# Reshaping a minibinder against a Paenibacillus 5'(3')-deoxyribonucleotidase

The target, a 5'(3')-deoxyribonucleotidase from Paenibacillus: MKRIAIDMDEVIADTLNTHVEWYNRDYQDELTLAELHGRSLLDARPNAREAIESYYAREDFFRQIKVMPHSQQVLQELSQHYAIYITTAAMEVPASFRAKYEWLLEHFDFLDEMNFVFCGDKSIIRADYMVDDNVKQLQAFQGKGVLFTAPRNVHETRYVRVDNWLEARDWFMAELERADERMENAREEGQSANQTPCSTASISVEESAT

The starting binder, 70 residues long: MIEIFLSPRFRRLKRLARRAANEAKRANPSLTLEDLQAIARRVLAENGATDPEAVEEIMRRLFKFYGQLE

Backbone model:
């Protein structure tokens, strides 16, 4: 069974939107997600760094973060075909660990909590696919990276892109069919090479191709 | 309760039932939700899950979002 490493923030948790809402409330501002195309919230509002960074460690902030639309339904379906791992680079904010764990149990309890990965360096994660909004994480990943659209990455062109969980579903379901076709083709080539009654010199080349 | 008793045994039972249902669906994509639920219940019974309330709670958590994209 193929493994998918799924990022938490900006992939299944709508964290940026909650940050912007709390910032606007506290600073009487009207910052929009469109203003964050190609930049971070801290880049846009550097004088609010302390407040913005403190939000993420608060349980009341984190516990009200909404799920990304359709993420629960799509991951329920994909979990029948793939081994799902929720991976979060959480070590910079250790105070968030319990809130993140409880949030995952509240919204994604159909997943196996033994497959929740709290780490700093995702490059040690052995998975076949990674879904992440952070280009640097995909760049370090040894498997197939899938970029989940977020304001900061809208200009990136190097990766397969999904704009939402319905597109991610279509891509992963099609990838499952491609993998089945590769296995079926390899089985047929192996059967043809193994079942050929002739022991000509070409047999060894056919055998090594499977 | 929000946190529900997540004993190691409860979590292990849920994991075993989930794996069995997913393996069965992979092997036969035509299996219905009712078929997958029957498989999960059988695995729970085979692993000593006798408390009906615990069984139903596991079943609810495993299949909560099944089929909601149709």
């Amino acid at each position: 069974m193929k493994r998918i490493a799924i990022d938490m923030d900006e992939v299944i948790a709508d964290t940026l939107n909650t940050h912007v809402e709390w910032y606007n409330r506290d600073y009487q501002d009207e910052l929009t997600l469109a203003e964050l195309h190609g930049r971070s919230l801290l880049d846009a509002r550097p004088n609010a760094r302390e407040a913005i960074e403190s939000y993420y460690a608060r349980e009341d902030f984190f516990r009200q973060i909404k799920v990304m639309p359709h993420s629960q339904q799509v991951l329920q379906e994909l979990s029948q075909h793939y081994a799902i791992y929720i991976t979060t680079a959480a070590m910079e904010v250790p105070a968030s660990f319990r809130a993140k764990y409880e949030w995952l149990l509240e919204h994604f309890d159909f997943l196996d909590e033994m497959n929740f990965v709290f780490c700093g360096d995702k490059s040690i994660i052995r998975a076949d696919y990674m879904v992440d909004d952070n280009v640097k994480q995909l760049q370090a990943f040894q498997g197939k990276g899938v970029l989940f659209t977020a304001p900061r990455n809208v200009h990136e062109t190097r990766y397969v892109r999904v704009d939402n969980w319905l597109e991610a579903r279509d891509w992963f379901m099609a990838e499952l069919e491609r993998a089945d076709e590769r296995m079926e083709n390899a089985r047929e080539e192996g059967q043809s090479a193994n079942q050929t009654p002739c022991s000509t010199a070409s047999i060894s080349v056919e055998e090594s191709a499977t | 309760m929000i946190e529900i008793f997540l004993s190691p045994r409860f979590r292990r039972l849920k994991r075993l039932a989930r794996r069995a249902a997913n393996e069965a669906k992979r092997a036969n994509p035509s299996l219905t939700l009712e078929d997958l639920q029957a498989i999960a219940r059988r695995v729970l019974a085979e692993n000593g899950a006798t408390d009906p309330e615990a069984v139903e709670e596991i079943m609810r958590r495993l299949f909560k979002f099944y089929g909601q994209l149709e």

The site has two main parts. A target loop carrying Asp109, Asp112 and Glu113 presents negative charge to the binder's Arg11, Lys14, Arg15 and Arg18 in helix 1 and Arg61 in helix 3. Beside it, a glutamine-rich target helix, spanning Gln72 to Gln80, meets the end of the binder's helix 3 and the tail that follows.

All structures and outcomes here come from prediction, and none has been measured. Each trial mutates the best binder so far, called the reference, and is compared with it.

## Trial 1: What do valine in place of Arg61 and alanine in place of Leu69 do?

Result: The variant ranks far worse than the starting design and cannot be placed reliably. Arg61 forms a salt bridge with the target's Asp109, while Leu69, in the tail, rests against the target's Gln73 and Val74. Removing the charge and shortening the leucine may loosen both parts of the interface.

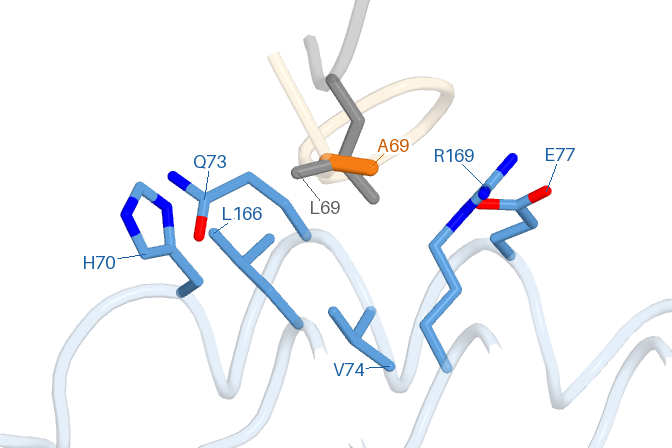
Alanine in place of Leu69, overlaid on the reference pose near target Gln73 and Val74, with the old side chain gray, the new one orange and target residues blue. These views use one predicted model apiece and draw its polar contacts as dashes; a bond that most other predictions lack is treated as absent in the text.

## Trial 2: How do leucine in place of Phe63, tryptophan in place of Phe65 and isoleucine in place of Tyr66 fare?

Result: Together they are predicted to be strongly deleterious, leaving no dependable binding mode. In the reference, Phe65 nestles among the target's Gln72, Gln73, Gln76 and Phe110, Tyr66 meets target Gln80, and Phe63 only grazes the site. Tryptophan may be too bulky, though its effect is not isolated.

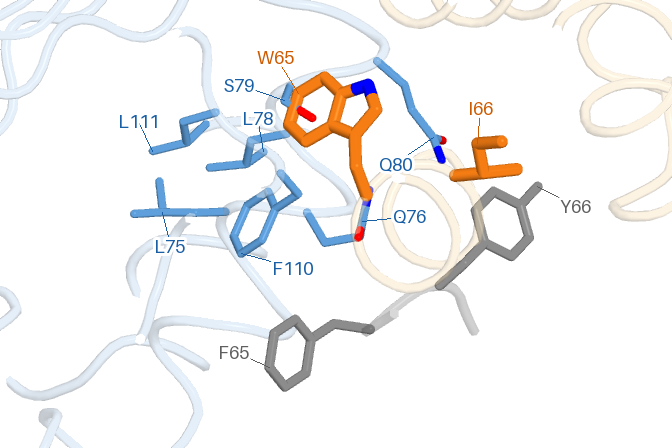
Tryptophan in place of Phe65 and isoleucine in place of Tyr66, overlaid on the reference pose beside target Gln76, Gln80 and Phe110.

## Trial 3: What follows from histidine in place of Arg11 and threonine in place of Lys14?

Result: This design ranks far worse, and its position is uncertain. Both original residues pair with the target's Glu113, and Lys14 also engages the side chain and backbone of target Asp109. Shorter, largely uncharged replacements probably cannot maintain those links.

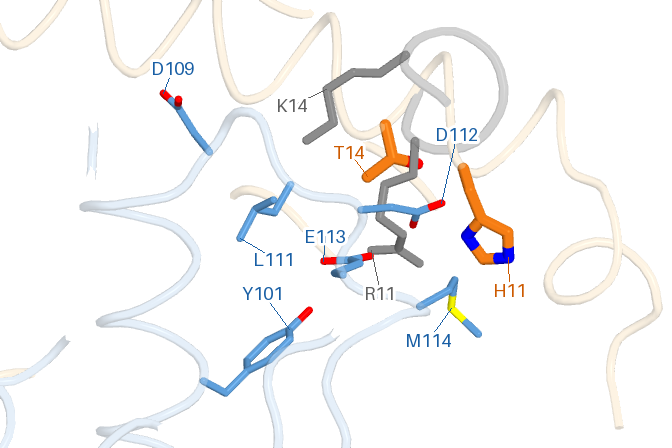
Histidine in place of Arg11 and threonine in place of Lys14, with target Asp109 and Glu113.

## Trial 4: What about histidine in place of Arg11, threonine in place of Phe65 and glutamate in place of Leu69?

Result: The combination ranks far worse, with no convincing complex. Besides giving up the arginine that pairs with target Glu113, it makes two hydrophobic side chains polar, which plausibly weakens their fit against the target helix.

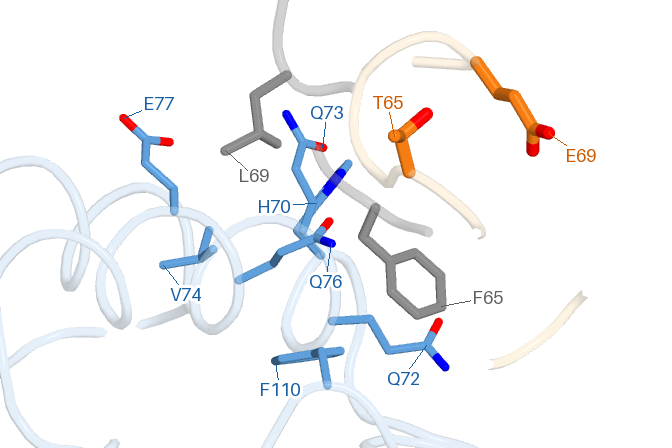
Threonine in place of Phe65 and glutamate in place of Leu69, with target Gln73, Val74 and Phe110.

## Trial 5: How do leucine in place of Arg11, glutamate in place of Lys25 and arginine in place of Tyr66 compare?

Result: They rank worse than the reference, and the binder's placement is unresolved. Leucine cannot reproduce the salt bridge from Arg11 to target Glu113. Lys25, in helix 1, and Tyr66 both lean on target Gln80, so that contact may suffer too.

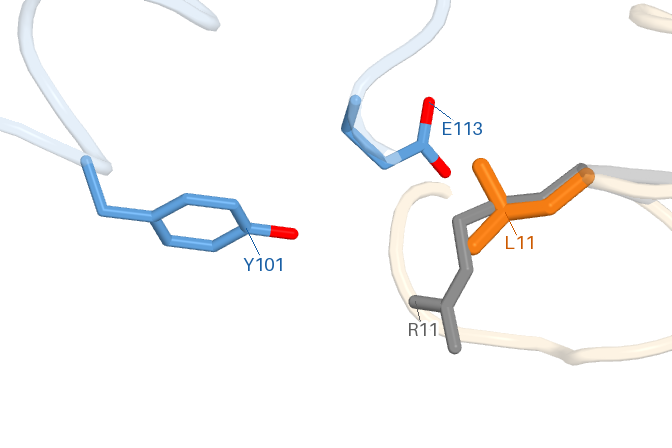
Leucine in place of Arg11, superimposed on the reference pose near target Tyr101 and Glu113.

## Trial 6: What happens with tyrosine in place of Glu3, aspartate in place of Arg11 and tyrosine in place of Gln68?

Result: The predicted effect is strongly deleterious, and no trustworthy pose emerges. Aspartate would face the target's Glu113 with a like charge, and the hydrogen bond from Gln68 to target Gln73 may also go. Glu3 has no lasting target contact to lose.

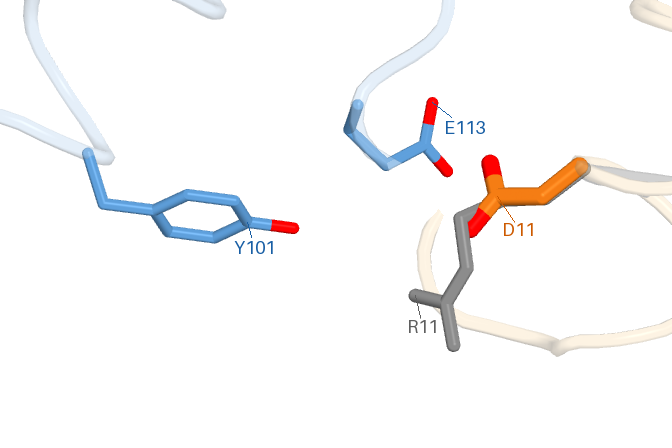
Aspartate in place of Arg11, superimposed on the reference pose near target Tyr101 and Glu113.

## Trial 7: Where do leucine in place of Arg26, alanine in place of Leu62 and serine in place of Tyr66 lead?

Result: The variant ranks far worse and finds no clear position. Arg26, in helix 1, touches the target's Met1, the Leu62 backbone hydrogen-bonds to target Gln76, and Tyr66 covers target Gln80. Alanine retains that backbone, so lost side-chain packing is a likelier explanation.

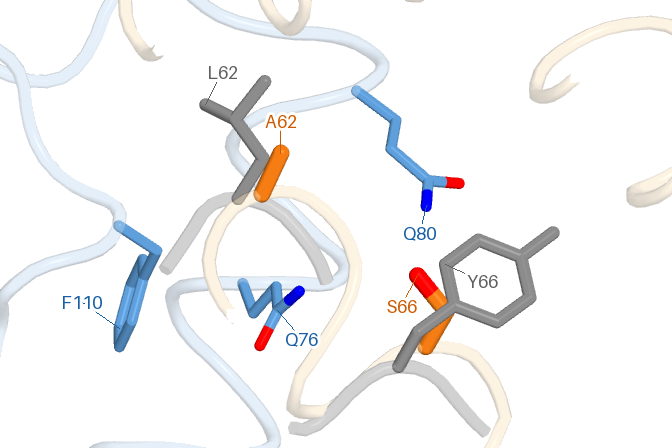
Alanine in place of Leu62 and serine in place of Tyr66, with target Gln76, Gln80 and Phe110.

## Trial 8: What comes of arginine in place of Leu6, glutamate in place of Ser7 and glutamine in place of Tyr66?

Result: These mutations rank far worse, without a reliable complex. In the binder's opening loop, Leu6 merely brushes target Leu105 and Ser7 makes no consistent contact. Either the new charges there or the loss of the ring beside target Gln80 could be responsible.

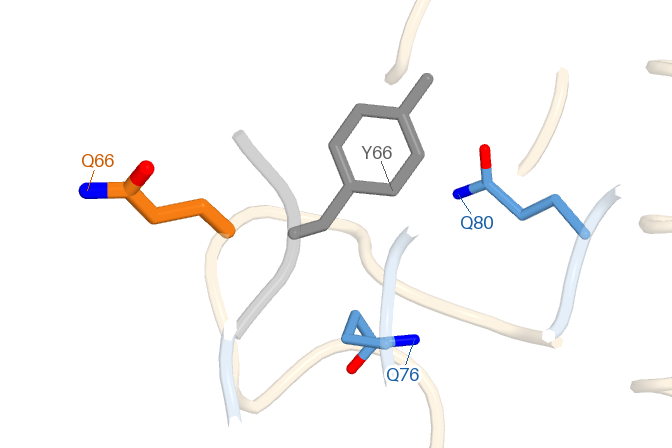
Glutamine in place of Tyr66, laid over the reference pose beside target Gln76 and Gln80.

## Trial 9: How does the binder take histidine in place of Lys25, histidine in place of Arg61 and leucine in place of Phe63?

Result: It ranks far worse, and its docking is uncertain. Lys25 lies against target Gln80, while Phe63 hardly reaches target Gln76. The clearest chemical cost is at Arg61, where a mostly neutral histidine is unlikely to preserve the salt bridge to target Asp109.

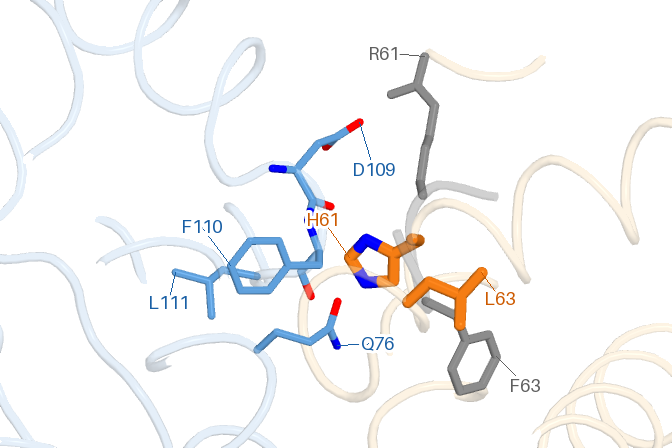
Histidine in place of Arg61 and leucine in place of Phe63, laid over the reference pose with target Gln76 and Asp109.

## Trial 10: What is the effect of glutamine in place of Lys14 and valine in place of Leu69?

Result: The pair is predicted to be strongly deleterious, with no settled pose. Glutamine can hydrogen-bond but lacks the charge that Lys14 offers the target's Asp109 and Glu113. Valine stays hydrophobic but may fall short of the target's Gln73 and Val74.

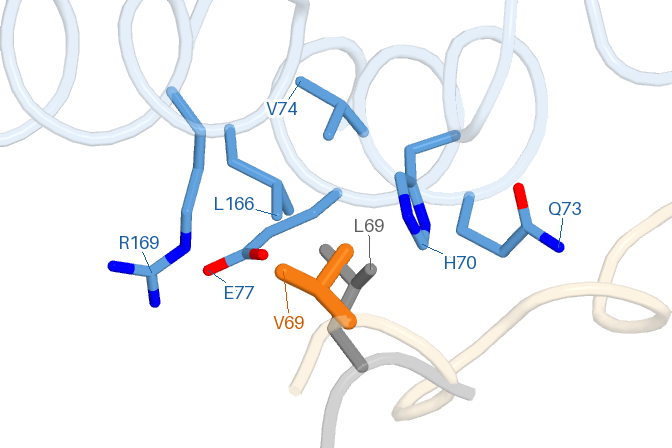
Valine in place of Leu69, with target Gln73, Val74 and Arg169.

## Trial 11: What do isoleucine in place of Glu3, proline in place of Arg15 and methionine in place of Lys64 bring?

Result: The design ranks far worse and cannot be positioned with confidence. Glu3 and Lys64 offer little direct contact, whereas Arg15 lies across the target's Asp112 and Met114. Proline removes that long side chain and, lacking a backbone amide hydrogen, may distort helix 1.

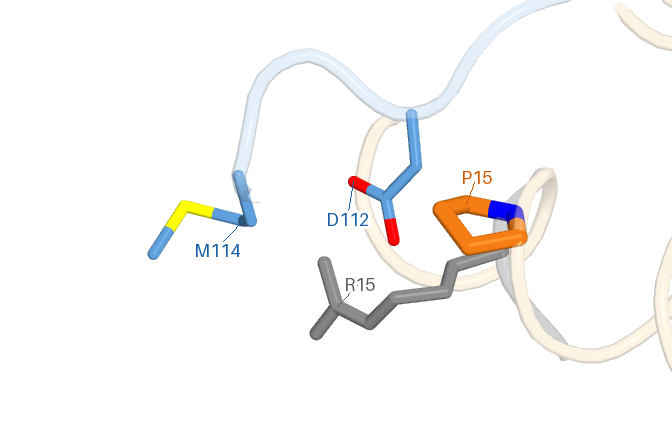
Proline in place of Arg15, overlaid on the reference pose near target Asp112 and Met114.

## Trial 12: How do lysine in place of Ile2, leucine in place of Ile4 and tyrosine in place of Phe65 fare?

Result: The variant ranks better, and all three mutations enter the new reference. Tyr65 keeps the phenylalanine's contacts with the target's Gln72, Gln73, Gln76 and Phe110 and adds a hydrogen bond to that same Gln72. Binder positions 2 and 4 make no persistent target contact before or after. The added hydroxyl is a plausible explanation, although it is not tested alone.

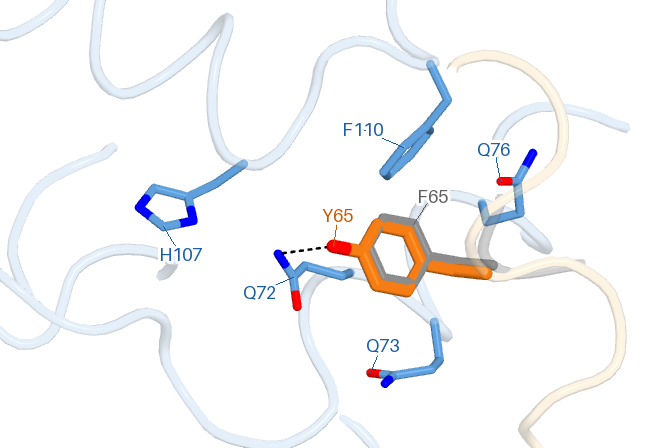
Tyrosine in place of Phe65, with target Gln72, Gln73, Gln76 and Phe110.

## Trial 13: What happens with methionine in place of Tyr66 and glutamine in place of Glu70?

Result: The pair is predicted to be strongly beneficial, and both mutations are carried forward. In the trial 12 design, Tyr66 rests on target Gln76; the flexible Met66 reaches both that residue and target Gln80. Gln70 just brushes target Arg169, where Glu70 has no steady partner.

Helix 1 adjusts too. Arg11 gains a salt bridge to target Asp109, Lys14 a hydrogen bond to the backbone of target Leu111, and Arg15 contact with target Glu113, while Arg18 loses a salt bridge to target Asp112. A closer fit, less negative charge on a binder facing an acidic site, or both may explain the gain.

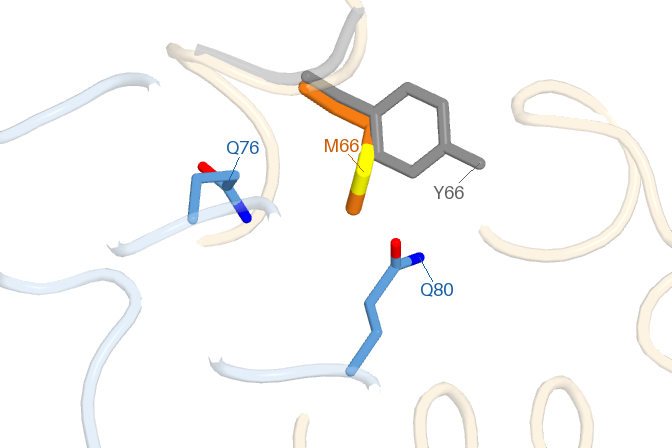
Methionine in place of Tyr66, with target Gln76 and Gln80.

## Trial 14: What about tyrosine in place of Arg18, arginine in place of Lys25 and alanine in place of Arg61?

Result: Against the new reference, this ranks far worse and yields no dependable pose. Arg61 now links to the target's Leu105 backbone as well as its Asp109, and Arg18 hydrogen-bonds to the backbone of target Phe110. Losing both arginines probably matters more than the charge-preserving swap beside target Gln80.

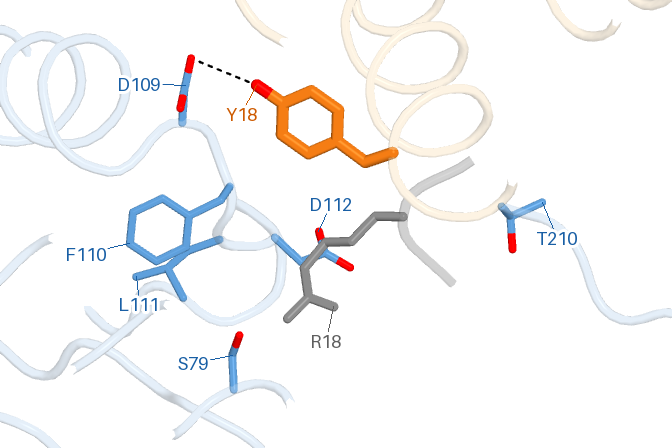
Tyrosine in place of Arg18, with target Phe110, Leu111 and Asp112.

## Trial 15: What follows from lysine in place of Arg15, tryptophan in place of Arg18 and valine in place of Arg19?

Result: The design ranks far worse, and its pose shifts. Lys15 forms a salt bridge with target Asp112 but gives up the arginine's contacts with target Glu113 and Met114. Trp18 keeps the hydrogen bond to the target's Phe110 backbone yet loses touch with its Leu111. Binder position 19 has no steady contact either way. Met66 gains a backbone hydrogen bond to target Gln76, apparently too little to offset the reduced coverage of the acidic loop.

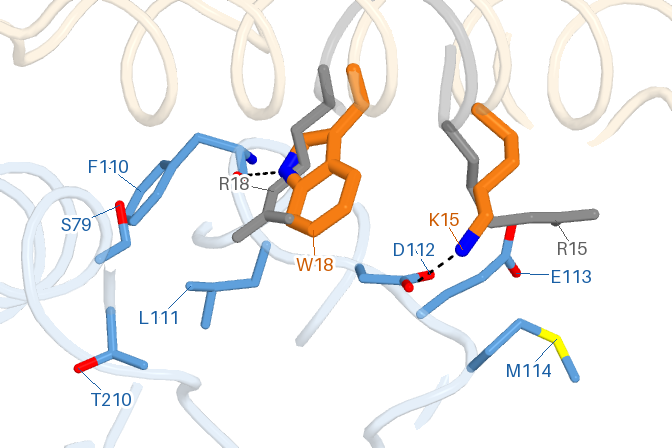
Tryptophan in place of Arg18 and lysine in place of Arg15, with target Phe110, Asp112, Glu113 and Met114.

## Trial 16: How do lysine in place of Arg61, histidine in place of Tyr65 and alanine in place of Gln70 compare?

Result: They are predicted to be strongly deleterious, leaving the complex ill-defined. Lysine keeps the charge facing target Asp109 but offers fewer hydrogen-bonding options than arginine. Histidine's smaller ring may not span the target's Gln72 and Phe110 as tyrosine does. Gln70 has only a faint contact to lose.

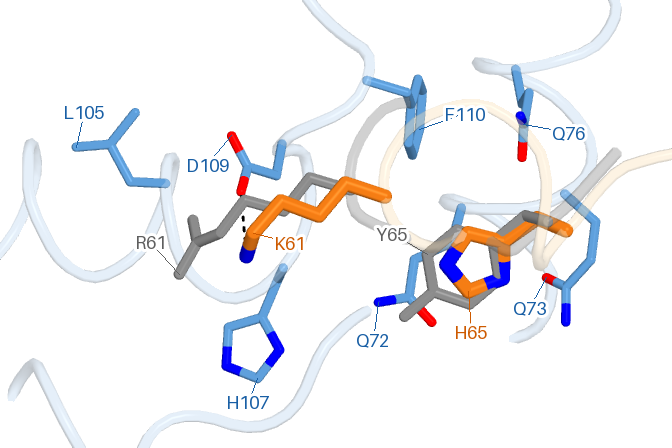
Histidine in place of Tyr65 and lysine in place of Arg61, with target Gln72, Leu105, Asp109 and Phe110.

## Trial 17: What do methionine in place of Tyr65 and glutamine in place of Met66 do?

Result: The variant ranks far worse, with no credible placement. Methionine lacks both tyrosine's ring and the hydroxyl suited to target Gln72, while glutamine makes the surface facing the target's Gln76 and Gln80 more polar. Either could weaken the fit.

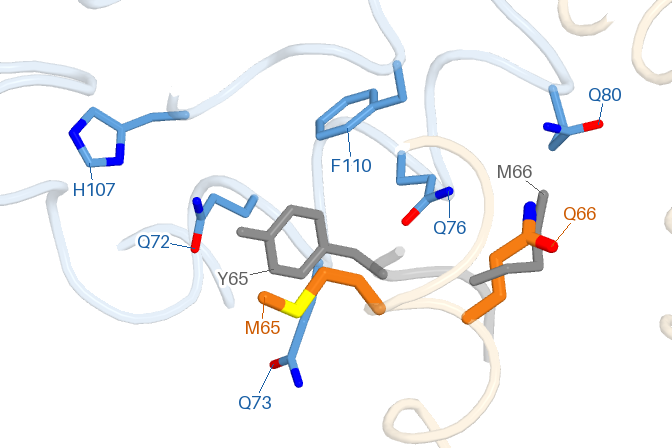
Methionine in place of Tyr65 and glutamine in place of Met66, with target Gln72, Gln76, Gln80 and Phe110.

## What this target wants from a binder

The best design comes from trial 13 and ranks far better than the start. It carries Lys2, Leu4 and Tyr65 from trial 12, plus Met66 and Gln70.

Its sequence: MKELFLSPRFRRLKRLARRAANEAKRANPSLTLEDLQAIARRVLAENGATDPEAVEEIMRRLFKYMGQLQ

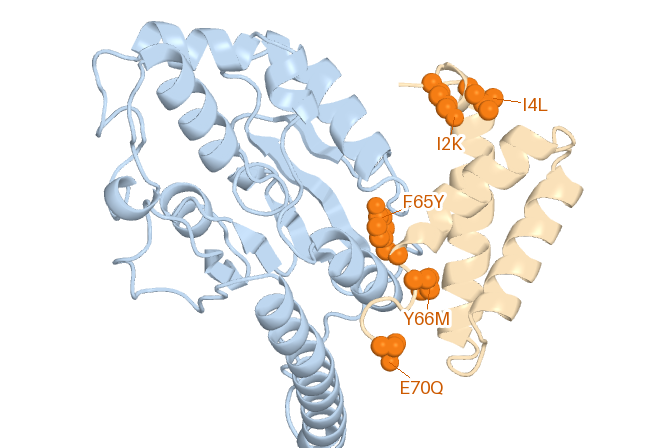
The final complex, with the target pale blue, the binder pale orange and side chains that differ from the start as orange spheres.

Facing the target's acidic loop, the predictions favor long, positive side chains: the binder's Arg11, Lys14, Arg15, Arg18 and Arg61. Between them they supply salt bridges, packing and hydrogen bonds to the target backbone.

Along the target's glutamine-rich helix, they favor close packing with well-placed polar groups. On the binder, that means a ring with a hydroxyl at Tyr65, a flexible hydrophobic chain at Met66, a hydrogen-bonding amide at Gln68 and a full-sized aliphatic group at Leu69.

The predictions disfavor designs that neutralize or reverse the positive cluster, put proline in helix 1, shorten Leu69, or move position 65 away from phenylalanine or tyrosine. Even variants with lysine in place of Arg15 or Arg61 rank far worse. Because every trial combines mutations, these single-position preferences remain inferences.